Our target was an HTH LysR-type domain-containing protein, with this sequence: MQLSVSAAQEIADALGCPAPLLDVTFDQLRTLLAVCQSGSPLQAARLLGREHSSVRKQVDTLNRIFSAICGEPLAVKQGRGQDYLFTPTGETVAGIARAMFTEWTTGILDRRRRLGSTITVATTEFTIDFVAQVWPAVAEEFTRREIDLNIVHVRSRELWAQLDAKNVDLVAGSIPAGPGPDPIPDAYEVLEWHREDLALLTNLPLHDLPVDAVDQQRLPTIPLLAPSAGLIAEFLRRWYGPDYASQLRIVAEADNIYYGLALLRSPLVRGALLATHATAQAALDGRLPGGPGLRLVRLTDDYQPPLQVLAGIFGRKGERQRYDAHHPLNLLWNALTAHVTARQ

The starting design was a minibinder of 93 residues: SKYTTKRLFSIEPNEDNLRIGMFEARDEDTGESTAFIFHLVQDEDDGSLTPFHISVYSPSSSRSSPLSGYELEFELDEDGRIRLHRLEEVDDD

Folding the sequences together gives this model.
């Protein structure tokens, strides 16, 4: 006789909420919001295409439930008029209901997108090439199935947060990797694209720095252009500790590569810009606006293993294994894997 | 080769003068699906975009090339995203 009541109480206990709260319907909450927006149950009834009495009955039901749970009704009539005055509890519940419908709708539509409609990859301005290199391998299948590839920009410090928030399916980015704990937290997986060292890109005359490689221990003797945050700063922190700025000769702060390159083109600064080897090479090759007279000096350390940039594709661990091989996430991941494997 | 644009992957503008665009196009000579990455510098005075690097990836080849091998016609939309109107490969022997 009471099995459905007992089962409802067991579910409410497992969810950590009062059982009467679970009896509130989406339709009742929609009606509450229509009354809140329009200011009257008559206008709410017109908006919803319903009888005025049905709207009143739904509000009365909500008032009984929330009076029992919170000790206050959500909305009360003002005298004999038709208008409702929302209580503080009523305003709070309306706000919660709006947030719930937003999350419900967004989550459901996002799930439909993930079943074959859209794959989102976050890249930096340099790692977008990873996606472009494999796109021809998946383009026909994505086009045939009307799968959209969406590419968004990410900063290296935002890599894990983007994956955690589920704003993206994959991130193409770079992290430091070297001695000590695994640089990849257990919640994520990585497809390693390559490893590379940092380098110095310098406008110093050859007689001031007459080498093509230096160990990181030599950095205090070199006038540096360095960022205050991000990947490069993390290398400096790992080599010199959190007080690295007091141990180094930083003559200019360059928090992005284009400002650093502009300083090196100017006669105002003589120094060496810390960059990834690939970025420094791009400036020499004219892929970035480096200018004449720059030299690349390789930067090494004697760590075991050496501290290097790990460039790769990062995903949430376990997620793609929940899908079959034809899922767009797996199609893209497998194309990326095949590309890396083919080049060794 | 002359390319017909099939799909535009727009990249959100960043805070620097650099813009990055990725485009899918069909190579009209081979029929192959080809991906392009363009690095563009935006002029601070008039907002015009000057390409300075291009990467080209197709099933049969992948290459990185200076811009001089290509002619491009593009604009920024209202949101600052790149819209590619024309792409042609110029005299590649």
């Amino acid at each position: 006789m009471q099995l459905s009541v007992s089962a409802a109480q067991e579910i409410a206990d497992a969810l950590g909420c009062p059982a009467p709260l679970l009896d509130v319907t989406f339709d009742q909450l929609r009606t509450l919001l229509a009354v809140c927006q329009s200011g009257s149950p008559l206008q709410a009834a017109r908006l919803l295409g319903r009888e005025h009495s049905s709207v009143r009955k739904q509000v009365d039901t909500l008032n009984r439930i929330f009076s029992a749970i919170c000790g206050e009704p959500l909305a009360v009539k003002q005298g004999r008029g038709q208008d409702y005055l929302f209580t503080p509890t009523g305003e709070t519940v309306a706000g919660i209901a709006r947030a719930m419908f937003t999350e419900w709708t967004t989550g459901i539509l996002d799930r439909r997108r993930r079943l074959g409609s859209t794959i989102t990859v976050a890249t930096t301005e340099f790692t977008i090439d990873f996606v472009a290199q494999v796109w021809p391998a998946v383009a026909e299948e994505f086009t045939r199935r009307e799968i959209d590839l969406n590419i968004v920009h990410v900063r290296s410090r935002e890599l894990w947060a983007q994956l955690d928030a589920k704003n993206v399916d994959l991130v193409a980015g770079s992290i430091p990797a070297g001695p000590g704990p695994d640089p990849i937290p257990d919640a994520y997986e990585v497809l390693e694209w390559h490893r590379e060292d940092l380098a110095l890109l310098t406008n110093l005359p050859l007689h001031d720095l007459p080498v093509d490689a230096v160990d990181q221990q030599r950095l205090p003797t070199i006038p540096l252009l360095a960022p205050s945050a991000g990947l490069i700063a993390e290398f400096l922190r790992r080599w010199y500790g959190p007080d690295y700025a007091s141990q180094l000769r930083i003559v200019a702060e360059a928090d992005n590569i284009y400002y650093g390159l502009a300083l090196l083109r100017s006669p105002l600064v003589r120094g060496a810009l810390l960059a990834t080897h690939a970025t420094a090479q791009a400036a020499l090759d004219g892929r970035l606006p480096g200018g004449p007279g720059l030299r690349l000096v390789r930067l090494t350390d004697d760590y075991q293993p050496p501290l290097q940039v790990l460039a790769g594709i990062f995903g949430r661990k376990g997620e793609r294994q929940r899908y079959d091989a034809h899922h767009p996430l797996n199609l893209l991941w497998n194309a990326l894997t095949a590309h890396v494997t083919a080049r060794q | 080769s002359k390319y017909t644009t099939k799909r535009l992957f727009s990249i959100e503008p960043n805070e620097d003068n650099l813009r990055i665009g990725m485009f899918e196009a069909r190579d009209e000579d081979t029929g192959e699906s080809t991906a392009f990455i363009f690095h563009l510098v935006q002029d601070e005075d008039d907002g015009s975009l000057t390409p300075f690097h291009i990467s080209v990836y197709s099933p049969s080849s992948s290459r990185s090339s200076p811009l001089s091998g290509y002619e491009l016609e593009f604009e920024l939309d209202e949101d600052g995203r790149i819209r590619l109107h024309r792409l042609e490969e110029v005299d590649d022997d």

Let's get to know the site. On the target, a helical stretch presented I128, D129, A132, W135 and P136, beside a strand carrying L149, I151 and H153. Loop residues E125, R287 and P289 and the helical Y258 extended the surface. The binder met it with four strands and their loops. Every structure and binding outcome you'll meet here was computed rather than measured.

We began on the binder's second strand with M22L. The methionine lay against target I128, V131, A132, W135 and I151. The predicted call: no real difference. Leucine kept I128 and A132, while binder H53 picked up target G286. A shorter hydrophobic side chain apparently sufficed, but the starting design remained the running best.

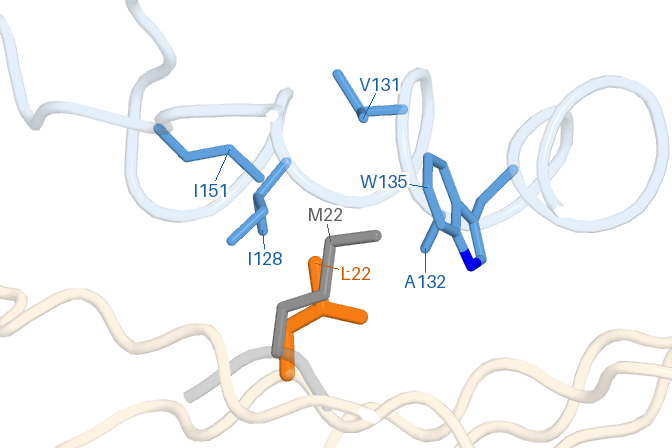
M22L, with the old side chain in gray, the new one in orange, and target I128, V131, A132, W135 and I151 in blue. Dashes in these pictures mark polar contacts in a single prediction; the text goes by what most predictions agree on, which may be fewer bonds.

In round two, a change was made to the third strand: H39R. The histidine had hydrogen-bonded to the backbone of target E125. The predicted outcome for binding was a large improvement. Arginine preserved that bond, formed a salt bridge with target D129 and rested against target R287. Its length and positive charge probably let it serve backbone and carboxylate together. We carried H39R forward.

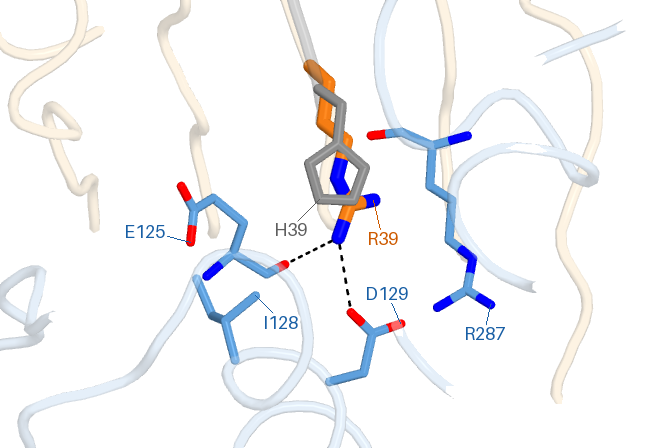
H39R with target E125, I128, D129 and R287.

Next came L18P, replacing a second-strand leucine that contacted target E125 and Y258. In the model, it appeared to leave the binder no better or worse at binding. Proline kept Y258 and traded E125 for target P289. Elsewhere, binder S10 gained a backbone hydrogen bond to target I151 and binder D16 a salt bridge to target R155, while binder M22 lost target V131 and W135. Perhaps gains and losses cancelled. Leucine stayed.

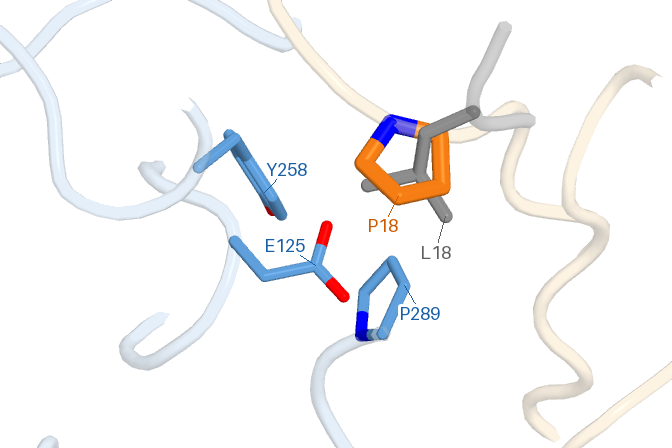
L18P with target E125, Y258 and P289.

Round four, S58D, altered a loop serine that only grazed target P136. Carrying it, the modelled complex appeared far less stable than the running best. The variant could not be placed reliably on the target, so we had no new contacts to interpret. The added charge may have disturbed the loop, though that is conjecture. We kept serine.

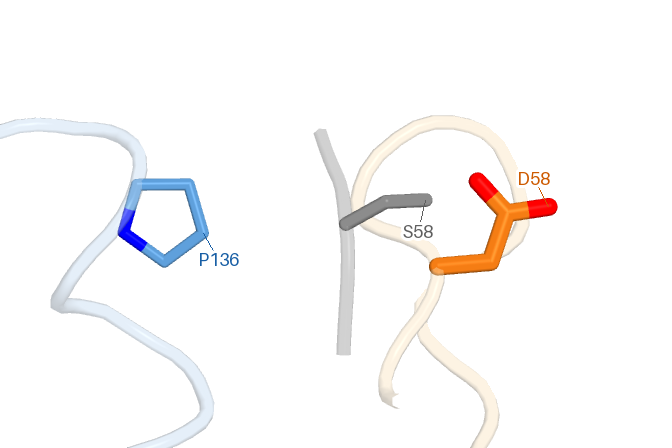
S58D, laid onto the earlier design's pose, with target P136.

On the fourth strand, S55L replaced a serine in faint contact with target D129 and R287. In this binder, the substitution reduced predicted binding. Leucine merely brushed D129, and a bulky hydrocarbon plausibly made a poor neighbour for that charged patch. The running best stood.

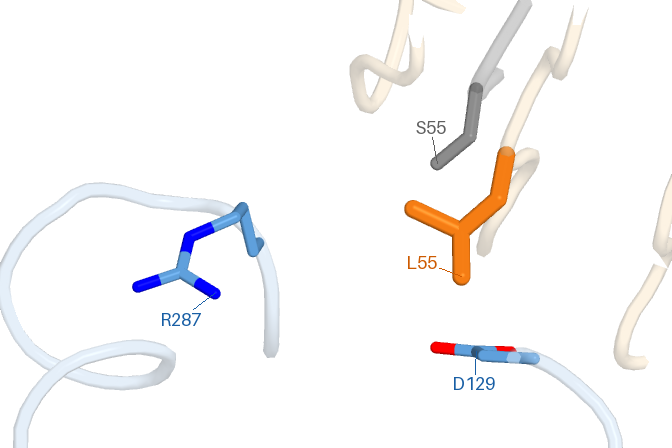
S55L with target D129 and R287.

Round six was I11S, at a loop isoleucine that leaned on target I128 and I151. With it included, the binder was expected to outbind the running best by a wide margin. Serine itself hardly reached target H153, but binder F9 exchanged target W135 and L149 for I128 and H153, and binder E15 lost its salt bridge to target R155. One reading is that removing bulk let the phenylalanine settle into a better position. I11S joined H39R in the running best.

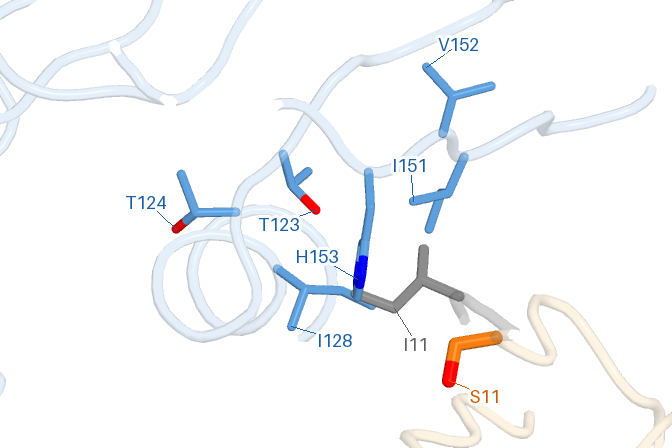
I11S with nearby target residues, including I128, I151 and H153.

Then came L8F, on the first strand, where leucine sat against target W135. The computed call: about the same. Phenylalanine held W135 and added target L149, while binder R26 and S33 gained hydrogen bonds to target T143 and W135, respectively. Why the extra contacts brought no advantage was unclear. We stayed with leucine.

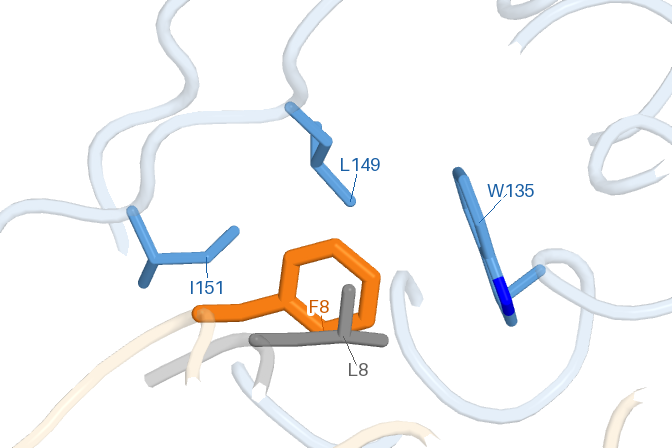
L8F with target W135, L149 and I151.

Round eight made the substitution E15H, at a loop glutamate that by now just skimmed target N256. The outcome for predicted binding was a decline. Histidine formed a hydrogen bond to target R155, so the contacts alone did not explain the result. Glutamate was retained.

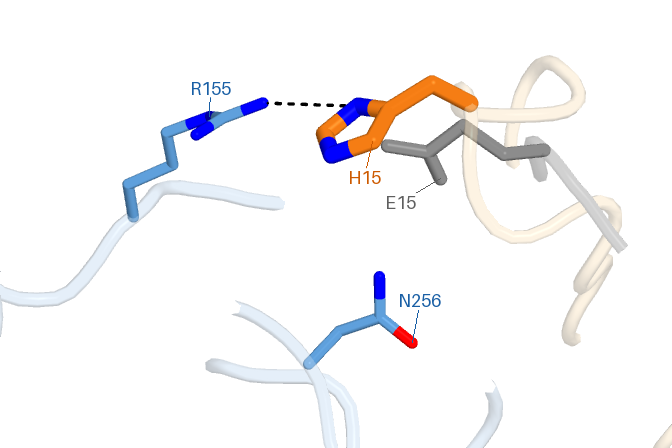
E15H with target R155 and N256.

We returned to the second strand for L18F, with the leucine now lying against target Y258 and P289. In the model, this left binding essentially where it was. Phenylalanine met the same partners, suggesting that the patch had room for a ring but no particular need of one. The running best was unchanged.

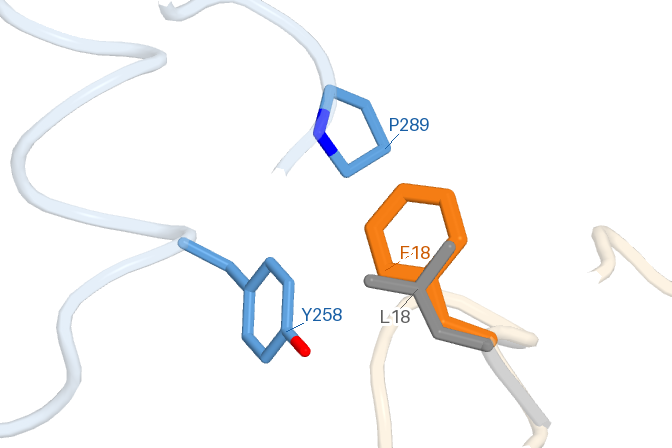
L18F with target Y258 and P289.

Round ten, R39F, replaced the third-strand arginine that engaged the target's E125 backbone and D129 side chain. With phenylalanine there, the predicted complex looked much less stable than the running best. The ring found no lasting contact with the target, and binder F52 lost target P289, although binder I37 gained D129. The likely reason is that phenylalanine can supply neither the hydrogen bond that histidine and arginine shared nor arginine's salt bridge. Arginine stayed.

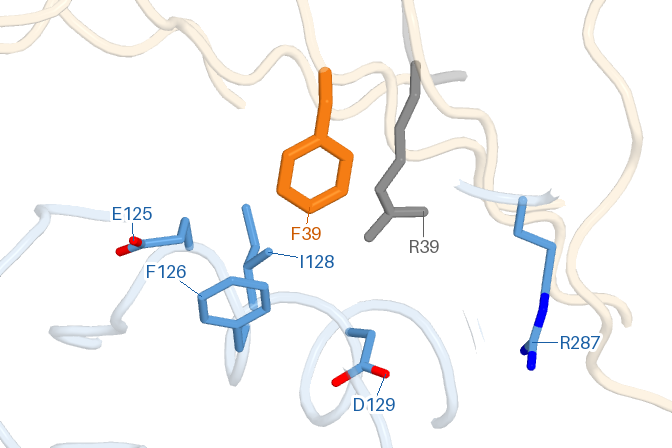
R39F with target E125, F126, I128, D129 and R287.

Next, L18I revisited the leucine beside target Y258 and P289. In this binder, it did not appreciably alter computed binding. Isoleucine preserved both contacts. Since proline and phenylalanine had fared similarly, the patch seemed to accept nonpolar side chains of quite different shapes. Again we kept leucine.

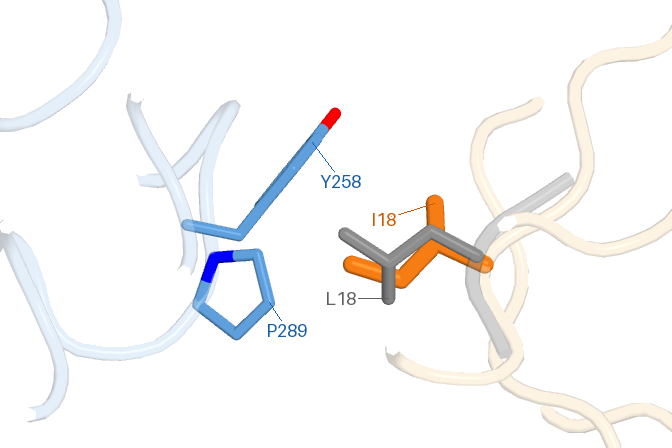
L18I with target Y258 and P289.

Round twelve was F9N, at the first-strand phenylalanine nestled against target I128, I151 and H153. With this substitution, the binder was predicted to fall far short of the running best. Asparagine retained only I151. A small polar amide presumably could not cover the largely hydrophobic surface that the ring had covered. Phenylalanine remained.

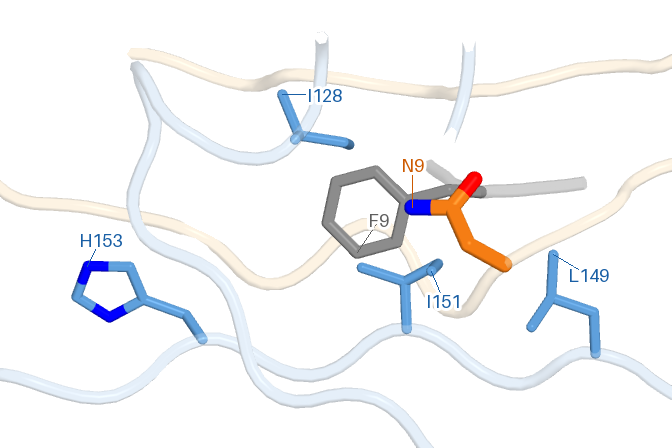
F9N with target I128, L149, I151 and H153.

Then S11T added a methyl group to the loop serine that lightly touched target H153. The predicted call: far worse. Threonine made no consistent target contact. Elsewhere, binder I37 reached target D129, and binder R39 came close to the similarly charged target R287. That repulsion may have contributed. Notice, too, that threonine and isoleucine both branch at the beta carbon and both ranked well below serine, so this loop may tolerate branching poorly. We held on to serine.

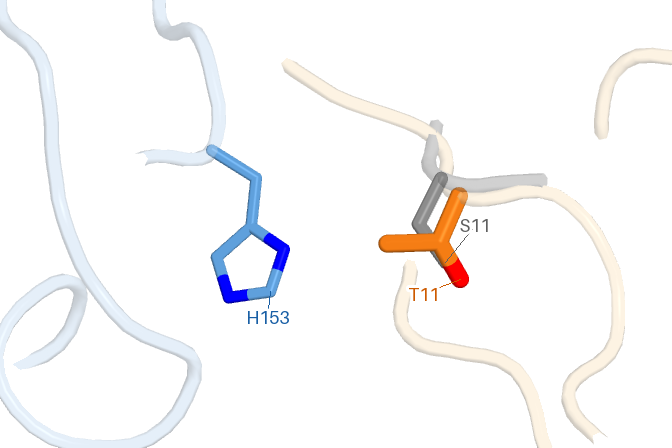
S11T with target H153.

Round fourteen brought E15V, at the loop glutamate on the fringe of target N256. The modelled outcome for binding was little or no change. Valine had no persistent target partner. The negative charge therefore seemed dispensable, and histidine's earlier decline probably reflected something about histidine itself. The substitution was not adopted.

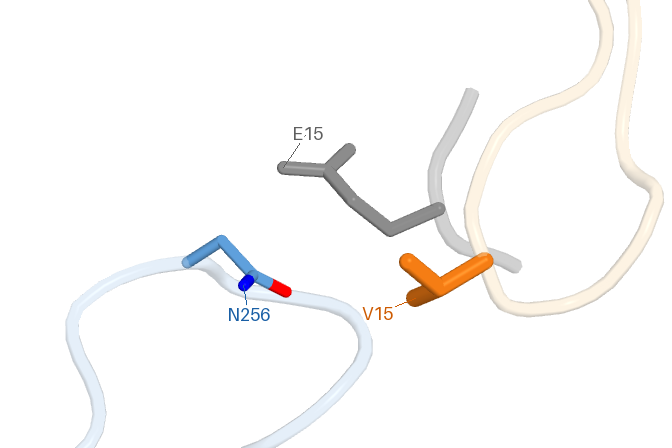
E15V with target N256.

On the third strand, S33L replaced a serine that scarcely reached target P136 and A139. In the model, it appeared to leave the binder better at binding. Leucine settled against both residues, and binder A35 also gained P136. Binder E24 lost its packing against target W135 but kept its hydrogen bond. The larger side chain likely filled a gap over this nonpolar part of the helix. S33L was kept.

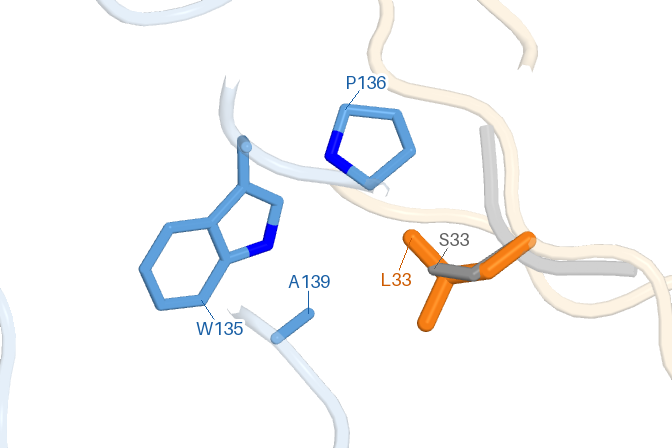
S33L with target W135, P136 and A139.

That gave us the best design overall, which combined I11S, S33L and H39R. It ranked far above the start in predicted binding, with a confidently modelled interface. Here is its sequence: SKYTTKRLFSSEPNEDNLRIGMFEARDEDTGELTAFIFRLVQDEDDGSLTPFHISVYSPSSSRSSPLSGYELEFELDEDGRIRLHRLEEVDDD

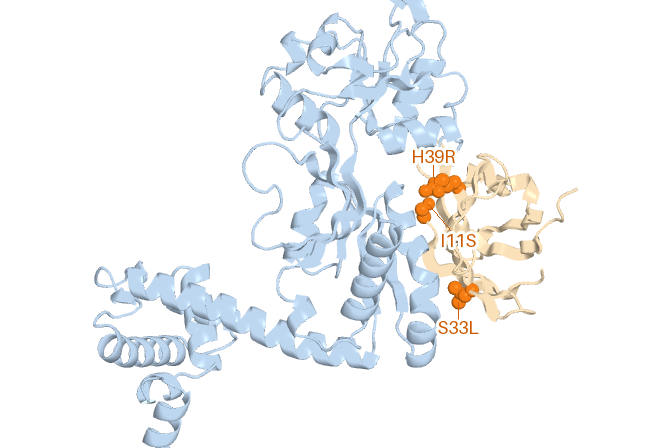
The final complex, with the target in pale blue, the binder in pale orange, and the side chains changed by I11S, S33L and H39R as orange spheres.

So what does this target want from a binder? The predictions favor arginine at binder position 39, reaching target D129 and the E125 backbone; a large hydrophobic ring at 9, against target I128, I151 and H153; a small, unbranched serine at 11; and a nonpolar side chain such as leucine at 33, over target P136 and A139. Binder M22, A35 and I37 supplied further hydrophobic cover for the helix, though of those only M22 was varied. Positions 8, 18 and 22 tolerated the nonpolar alternatives tried.

The predictions also favor keeping serine at binder position 55, where it ended up hydrogen-bonded to target D129, and at 58. They argue against leucine at 55 and histidine at 15, and most strongly against asparagine at 9, a beta-branched residue at 11, phenylalanine at 39 and aspartate at 58.